# Redesigning an antibody interface against a BrnT family toxin

The target was a BrnT family toxin from Gammaproteobacteria. Its site comprised the amino terminus, a short helical stretch, and several strands with their adjoining loops. The binder was an antibody Fv.

Target sequence: MNYEWDEKKRAANLEKHGLDFLSAIEVLESAELLVVRDNRKDYGEERLIAYGCLNNRVYVVVYVQRRPKVVRLISFRKANRREVMFYETALSRGT

Starting Fv: VH: EVKLEESGGGLVQPGGSMKLSCAASGFNFSDQSMDWVRQSPEKGLEWVAEILSKTRGYAIHYAESVKGRFTVSRDDSKSSVYLQMNSLRAEDTGIYYCSGPSYKYWGQGTLVTVSA VL: QVVLTQSPGIMSASPGEKVTITCSASSSVALMYWFQQKPGTSPKLWIYSTSKLASGVPARFRGSGSGTSYSLTISRMEAEDAATYYCQQASFNSATFGGGTKLEIK

Numbering is sequential along each chain, rather than following an antibody scheme. All structures and binding outcomes here were computed, not measured. Each variant was built on and compared with the parent sequence, the best design up to that point.

## Heavy-chain Y103→E / light-chain F92→L

This variant, set against the starting sequence, was a weaker predicted binder. Heavy-chain Y103 had rested on target P68 and K69, while light-chain F92 had covered a largely hydrophobic patch including target Y3, L28, L33, Y63 and V71. The variant could not be docked reliably, and the loss could not be assigned to either ring.

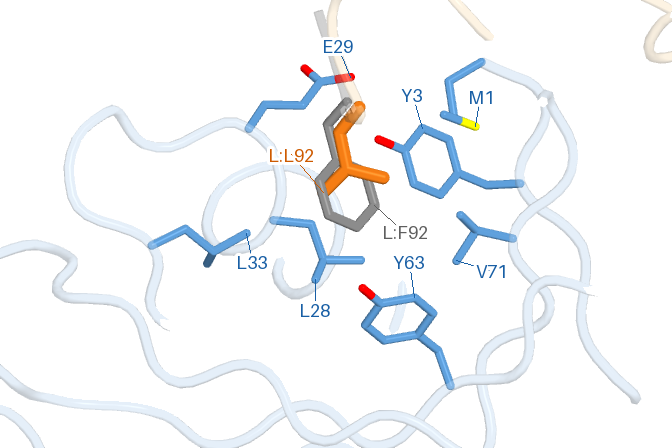
Light-chain F92→L near target Y3, L28, L33, Y63 and V71, with the old side chain gray, the new one orange and target residues blue. Only one of the repeated predictions is pictured each time, with dashes for its possible hydrogen bonds; some don't hold up in repeat predictions, and the text doesn't count them.

## Heavy-chain S102→R

This replacement gave a much worse predicted binder. The serine, in CDR-H3, had lain against target R67 and K69. No dependable structure emerged, but a long, positive side chain plausibly crowded and repelled these basic residues.

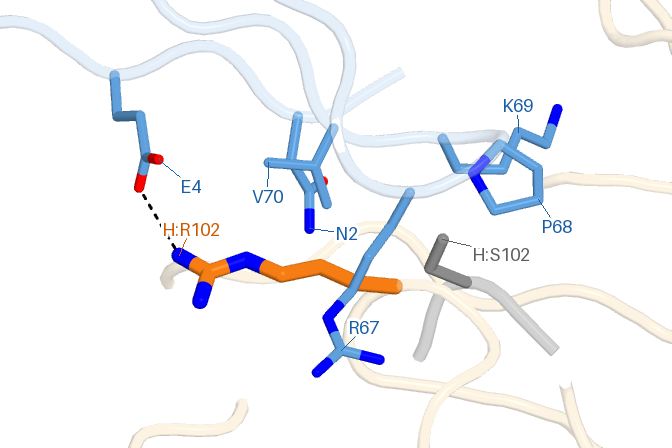
Heavy-chain S102→R near target R67, P68, K69 and V70.

## Heavy-chain Q32→E / light-chain S91→T

Predicted affinity improved, and this variant became the parent sequence. Heavy-chain Q32 had only grazed target N2, whereas the glutamate formed a salt bridge with target R67. Heavy-chain S53 also gained a hydrogen bond to target N2. Light-chain position 91 merely brushed target M1 in both forms, making the salt bridge the likelier contributor, although neither replacement was tested alone.

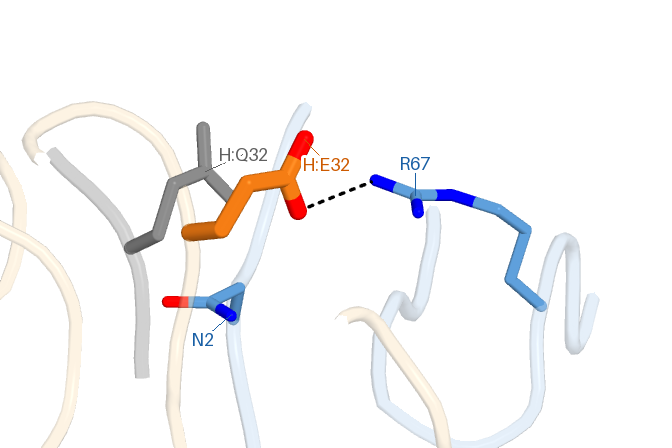
Heavy-chain Q32→E with target N2 and R67.

## Light-chain L31→E

Compared with the parent sequence, this variant was predicted to bind more weakly. The CDR-L1 leucine had packed against target L48 and Q65, but glutamate kept only the Q65 contact. A carboxylate was probably ill suited to a spot near hydrophobic L48 and acidic E46 on the target.

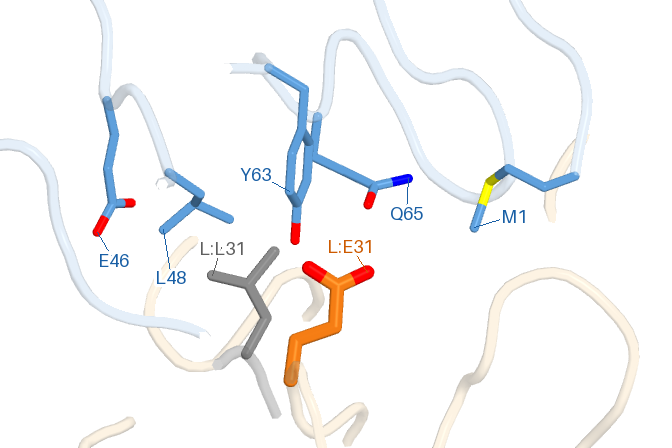
Light-chain L31→E near target E46, L48, Y63 and Q65.

## Heavy-chain E32→L

The result was a worse predicted binder. Leucine could not form the salt bridge to target R67 and only skimmed target N2, while neighboring heavy-chain contacts with M1 and N2 disappeared. This supported a role for negative charge at this CDR-H1 position.

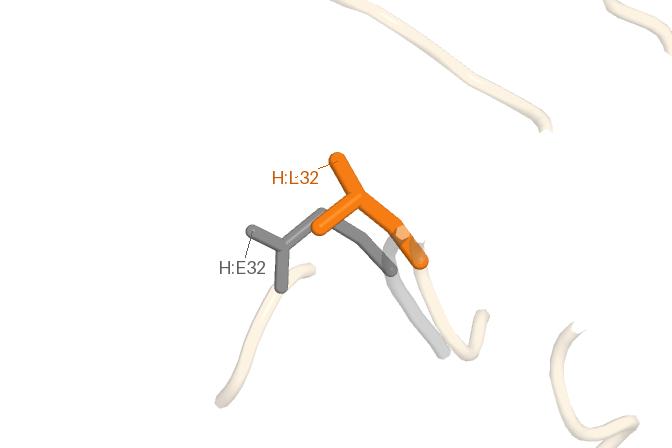
Heavy-chain E32→L, with the old binder superposed on the new pose and no target residue near enough to draw.

## Heavy-chain R56→S / S102→N

Predicted affinity held steady, and the parent sequence was kept. Heavy-chain S56 hydrogen-bonded to target N2 but gave up the arginine's other contacts, including a salt bridge to target E29. Heavy-chain N102 added packing against target R67, while heavy-chain E32 lost its bridge to that residue. Gains and losses may have canceled.

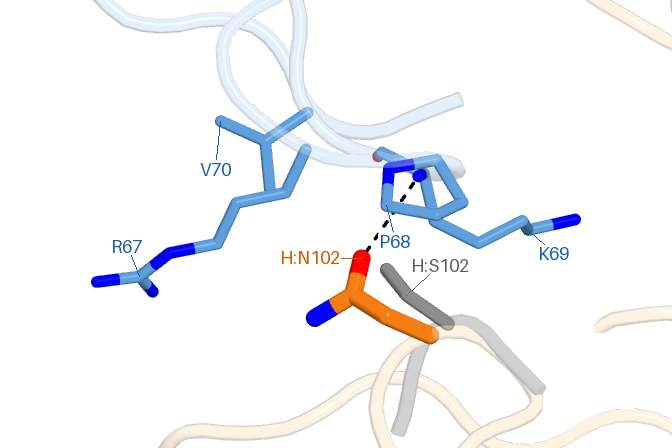
Heavy-chain S102→N beside target R67, P68, K69 and V70.

## Heavy-chain S33→P / L52→Q

Relative to the parent sequence, this variant was a far weaker predicted binder. Heavy-chain S33 had sat at the fringe of target N2 and K69, and heavy-chain L52 had packed against target M1. Proline may have distorted CDR-H1, or glutamine may have spoiled a hydrophobic contact. Without a trustworthy model of the complex, the cause remained open.

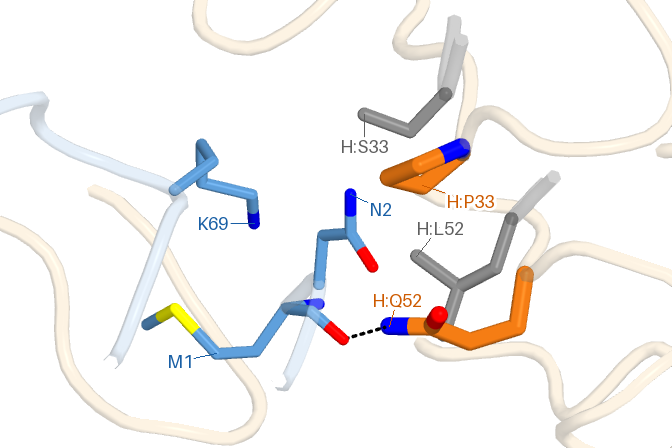
Heavy-chain S33→P / L52→Q near target M1, N2 and K69.

## Light-chain N93→K

This replacement produced a poorer predicted binder. The CDR-L3 asparagine had hydrogen-bonded to the backbone of target E29. Lysine lay against E29 without forming a salt bridge, and the link between heavy-chain E32 and target R67 was lost. The long side chain may have disturbed the wider fit.

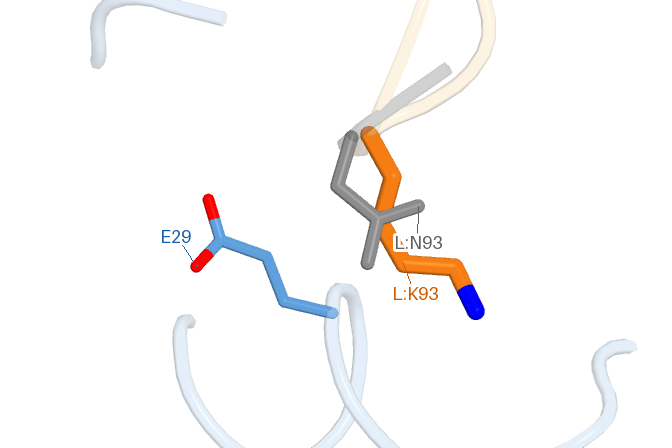
Light-chain N93→K beside target E29.

## Heavy-chain Y103→V / light-chain A30→L

Predicted affinity declined sharply. Heavy-chain position 103 exchanged its contact with target K69 for one with P68. Light-chain L30 kept the alanine's contacts with target V35 and L48 and added V36. Meanwhile, target R67 lost its salt bridge to heavy-chain E32 and lay close to the like-charged heavy-chain K104. Either replacement could have caused this rearrangement.

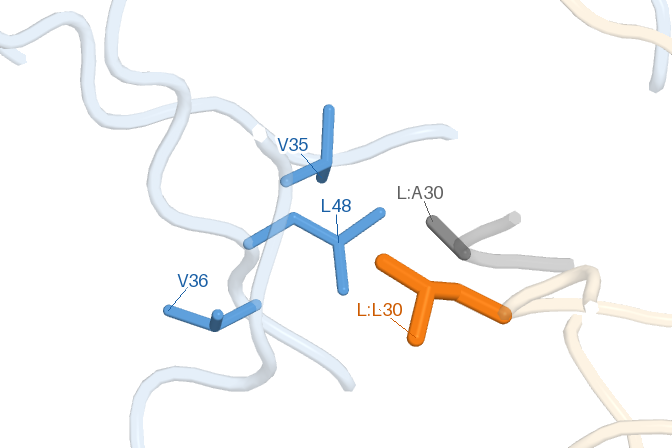
Light-chain A30→L with target V35, V36 and L48.

## Heavy-chain S102→D

This variant was predicted to bind more strongly than the parent sequence and took its place. Aspartate preserved the serine's packing on target P68 and K69 and its hydrogen bond to the K69 backbone, while adding a salt bridge to R67. Together with the arginine result, this suggested that a short, acidic side chain complemented the basic loop.

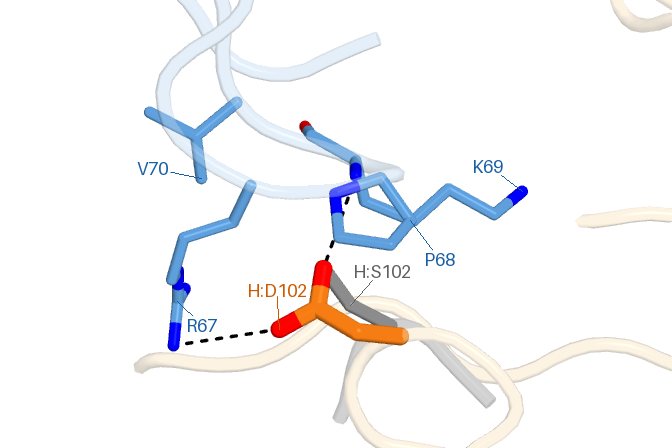
Heavy-chain S102→D beside target R67, P68, K69 and V70.

## Light-chain F92→N

The outcome was a much worse predicted binder. Phenylalanine had packed against target M1, Y3, L28, L33, Y63 and V71, whereas asparagine only brushed E29. The antibody shifted, and light-chain A30 and L31 lost contact with target L48. The ring apparently anchored the light chain in a way that a small amide could not.

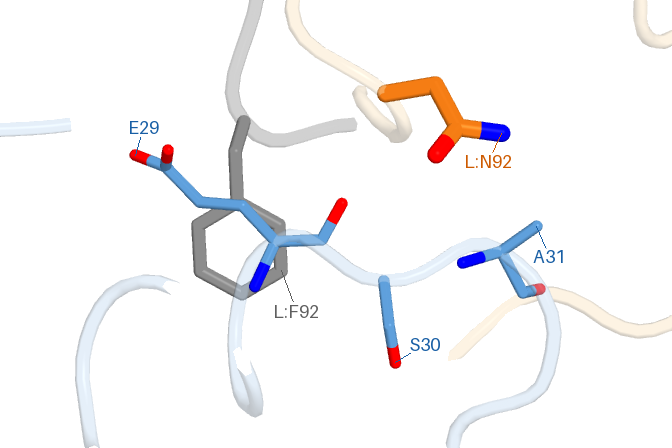
Light-chain F92→N near target E29, S30 and A31, with the old binder superposed on the new pose.

## Heavy-chain D35→N

Predicted affinity fell steeply. Aspartate had formed a salt bridge with target K69, but asparagine made no consistent contact with the toxin. Because the two side chains are nearly identical in shape, the loss pointed to the charge.

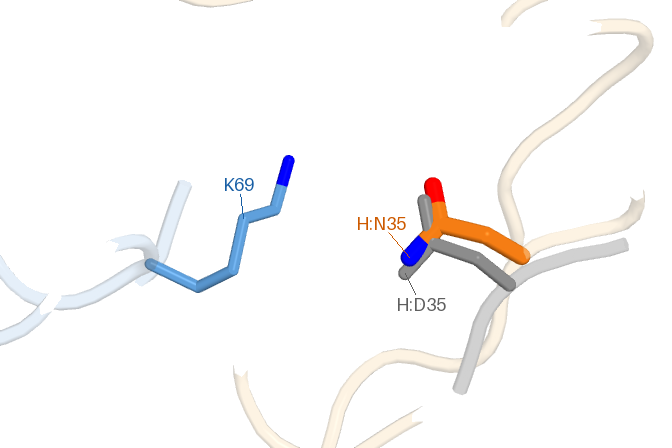
Heavy-chain D35→N with target K69.

## Heavy-chain Y103→F

Set against the parent sequence, this variant was an equivalent predicted binder and was not adopted. Both rings packed against target K69, so the tyrosine hydroxyl appeared dispensable. A backbone hydrogen bond from light-chain G65 to target R37 disappeared at no evident cost.

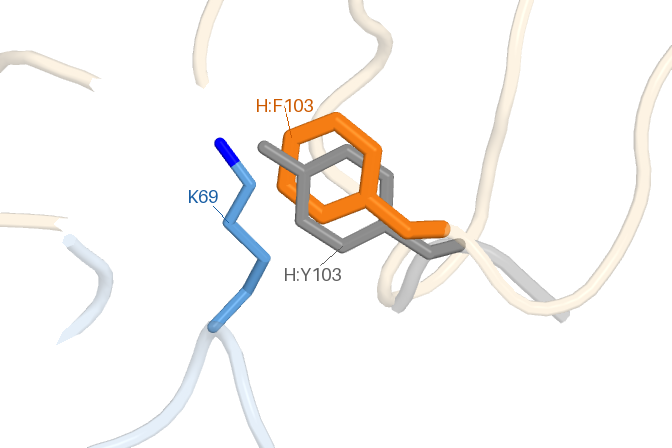
Heavy-chain Y103→F against target K69.

## Light-chain N93→T

This replacement gave a better predicted binder, which became the parent sequence. Threonine traded the hydrogen bond to the backbone of target E29 for packing against that residue, and light-chain F92 also reached E29. Lysine had made the same trade without benefit, so threonine's compact shape may have mattered, though the contacts alone did not explain the gain.

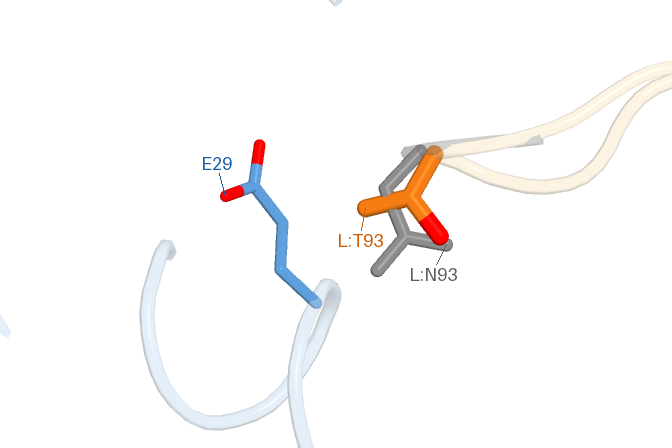
Light-chain N93→T beside target E29.

## Light-chain A90→L

Predicted affinity rose, and the replacement was carried forward. In the parent sequence, this CDR-L3 alanine had made no lasting contact with the toxin. Leucine reached target P68, probably filling space against its nonpolar ring, although light-chain F92 lost its contact with target E29.

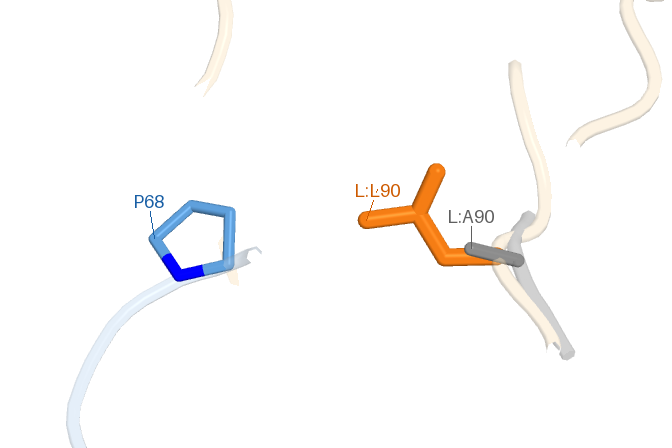
Light-chain A90→L with target P68.

## Heavy-chain E50→L / light-chain Y48→F

This variant was expected to bind far more weakly than the parent sequence. Heavy-chain E50 had formed a salt bridge with target K69, which leucine only grazed. Light-chain framework position 48 stayed at the margin of target P68 with either ring. The missing salt bridge was the likelier cause, although the replacements were not separated.

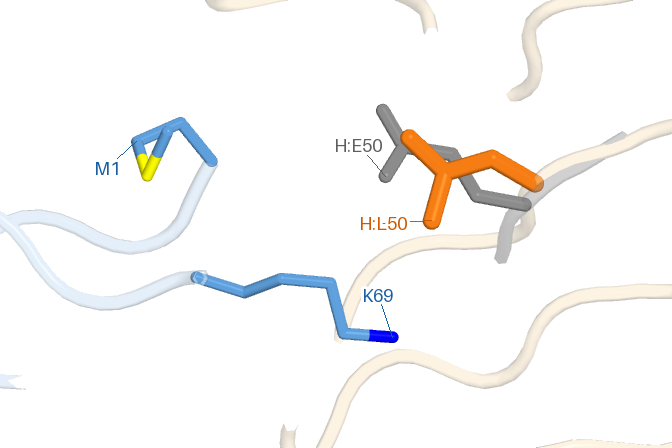
Heavy-chain E50→L near target M1 and K69.

## Light-chain L31→I

Predicted binding was essentially unchanged, so leucine was retained. Isoleucine lost a contact with target E46 but kept those with L48 and Q65. Since glutamate had lost L48 and fared worse, hydrophobic packing there seemed to matter more than side-chain branching.

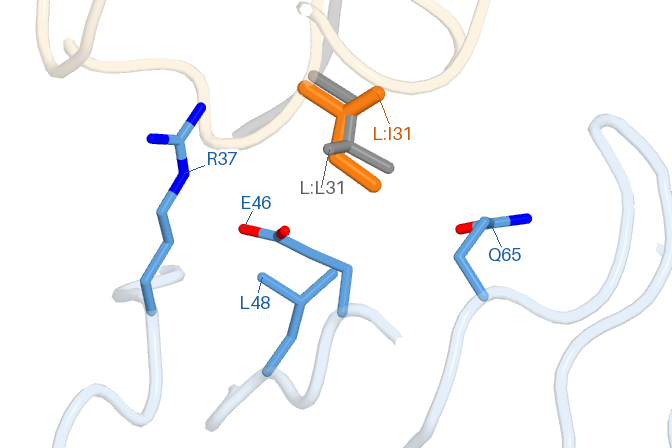
Light-chain L31→I near target R37, E46, L48 and Q65.

## The resulting design

The best design combined heavy-chain Q32→E / S102→D with light-chain A90→L / S91→T / N93→T. Its interface was modelled with confidence, and it was predicted to bind far better than the starting Fv.

Final Fv: VH: EVKLEESGGGLVQPGGSMKLSCAASGFNFSDESMDWVRQSPEKGLEWVAEILSKTRGYAIHYAESVKGRFTVSRDDSKSSVYLQMNSLRAEDTGIYYCSGPDYKYWGQGTLVTVSA VL: QVVLTQSPGIMSASPGEKVTITCSASSSVALMYWFQQKPGTSPKLWIYSTSKLASGVPARFRGSGSGTSYSLTISRMEAEDAATYYCQQLTFTSATFGGGTKLEIK

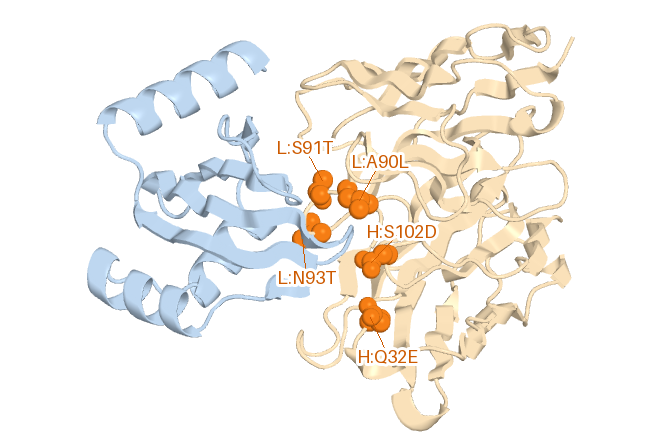
The final complex, with the target pale blue, the binder pale orange, and side chains that differ from the start as orange spheres.

## What the target wants from a binder

The predictions favored acidic side chains around the target's basic R67–K69 stretch: heavy-chain E32 and D102 for R67, and heavy-chain D35 and E50 for K69. Either tyrosine or phenylalanine served at heavy-chain 103, lying against K69.

On the light chain, they favored nonpolar packing: phenylalanine at 92 on the patch around target Y3, L28, L33, Y63 and V71, leucine at 90 against P68, and leucine or isoleucine at 31 against L48. Threonine was preferred at 93, beside target E29.

They disfavored neutralizing the heavy-chain carboxylates or placing arginine at heavy-chain 102. On the light chain, the choices to avoid were glutamate at 31, lysine at 93, and a small polar residue in place of the ring at 92.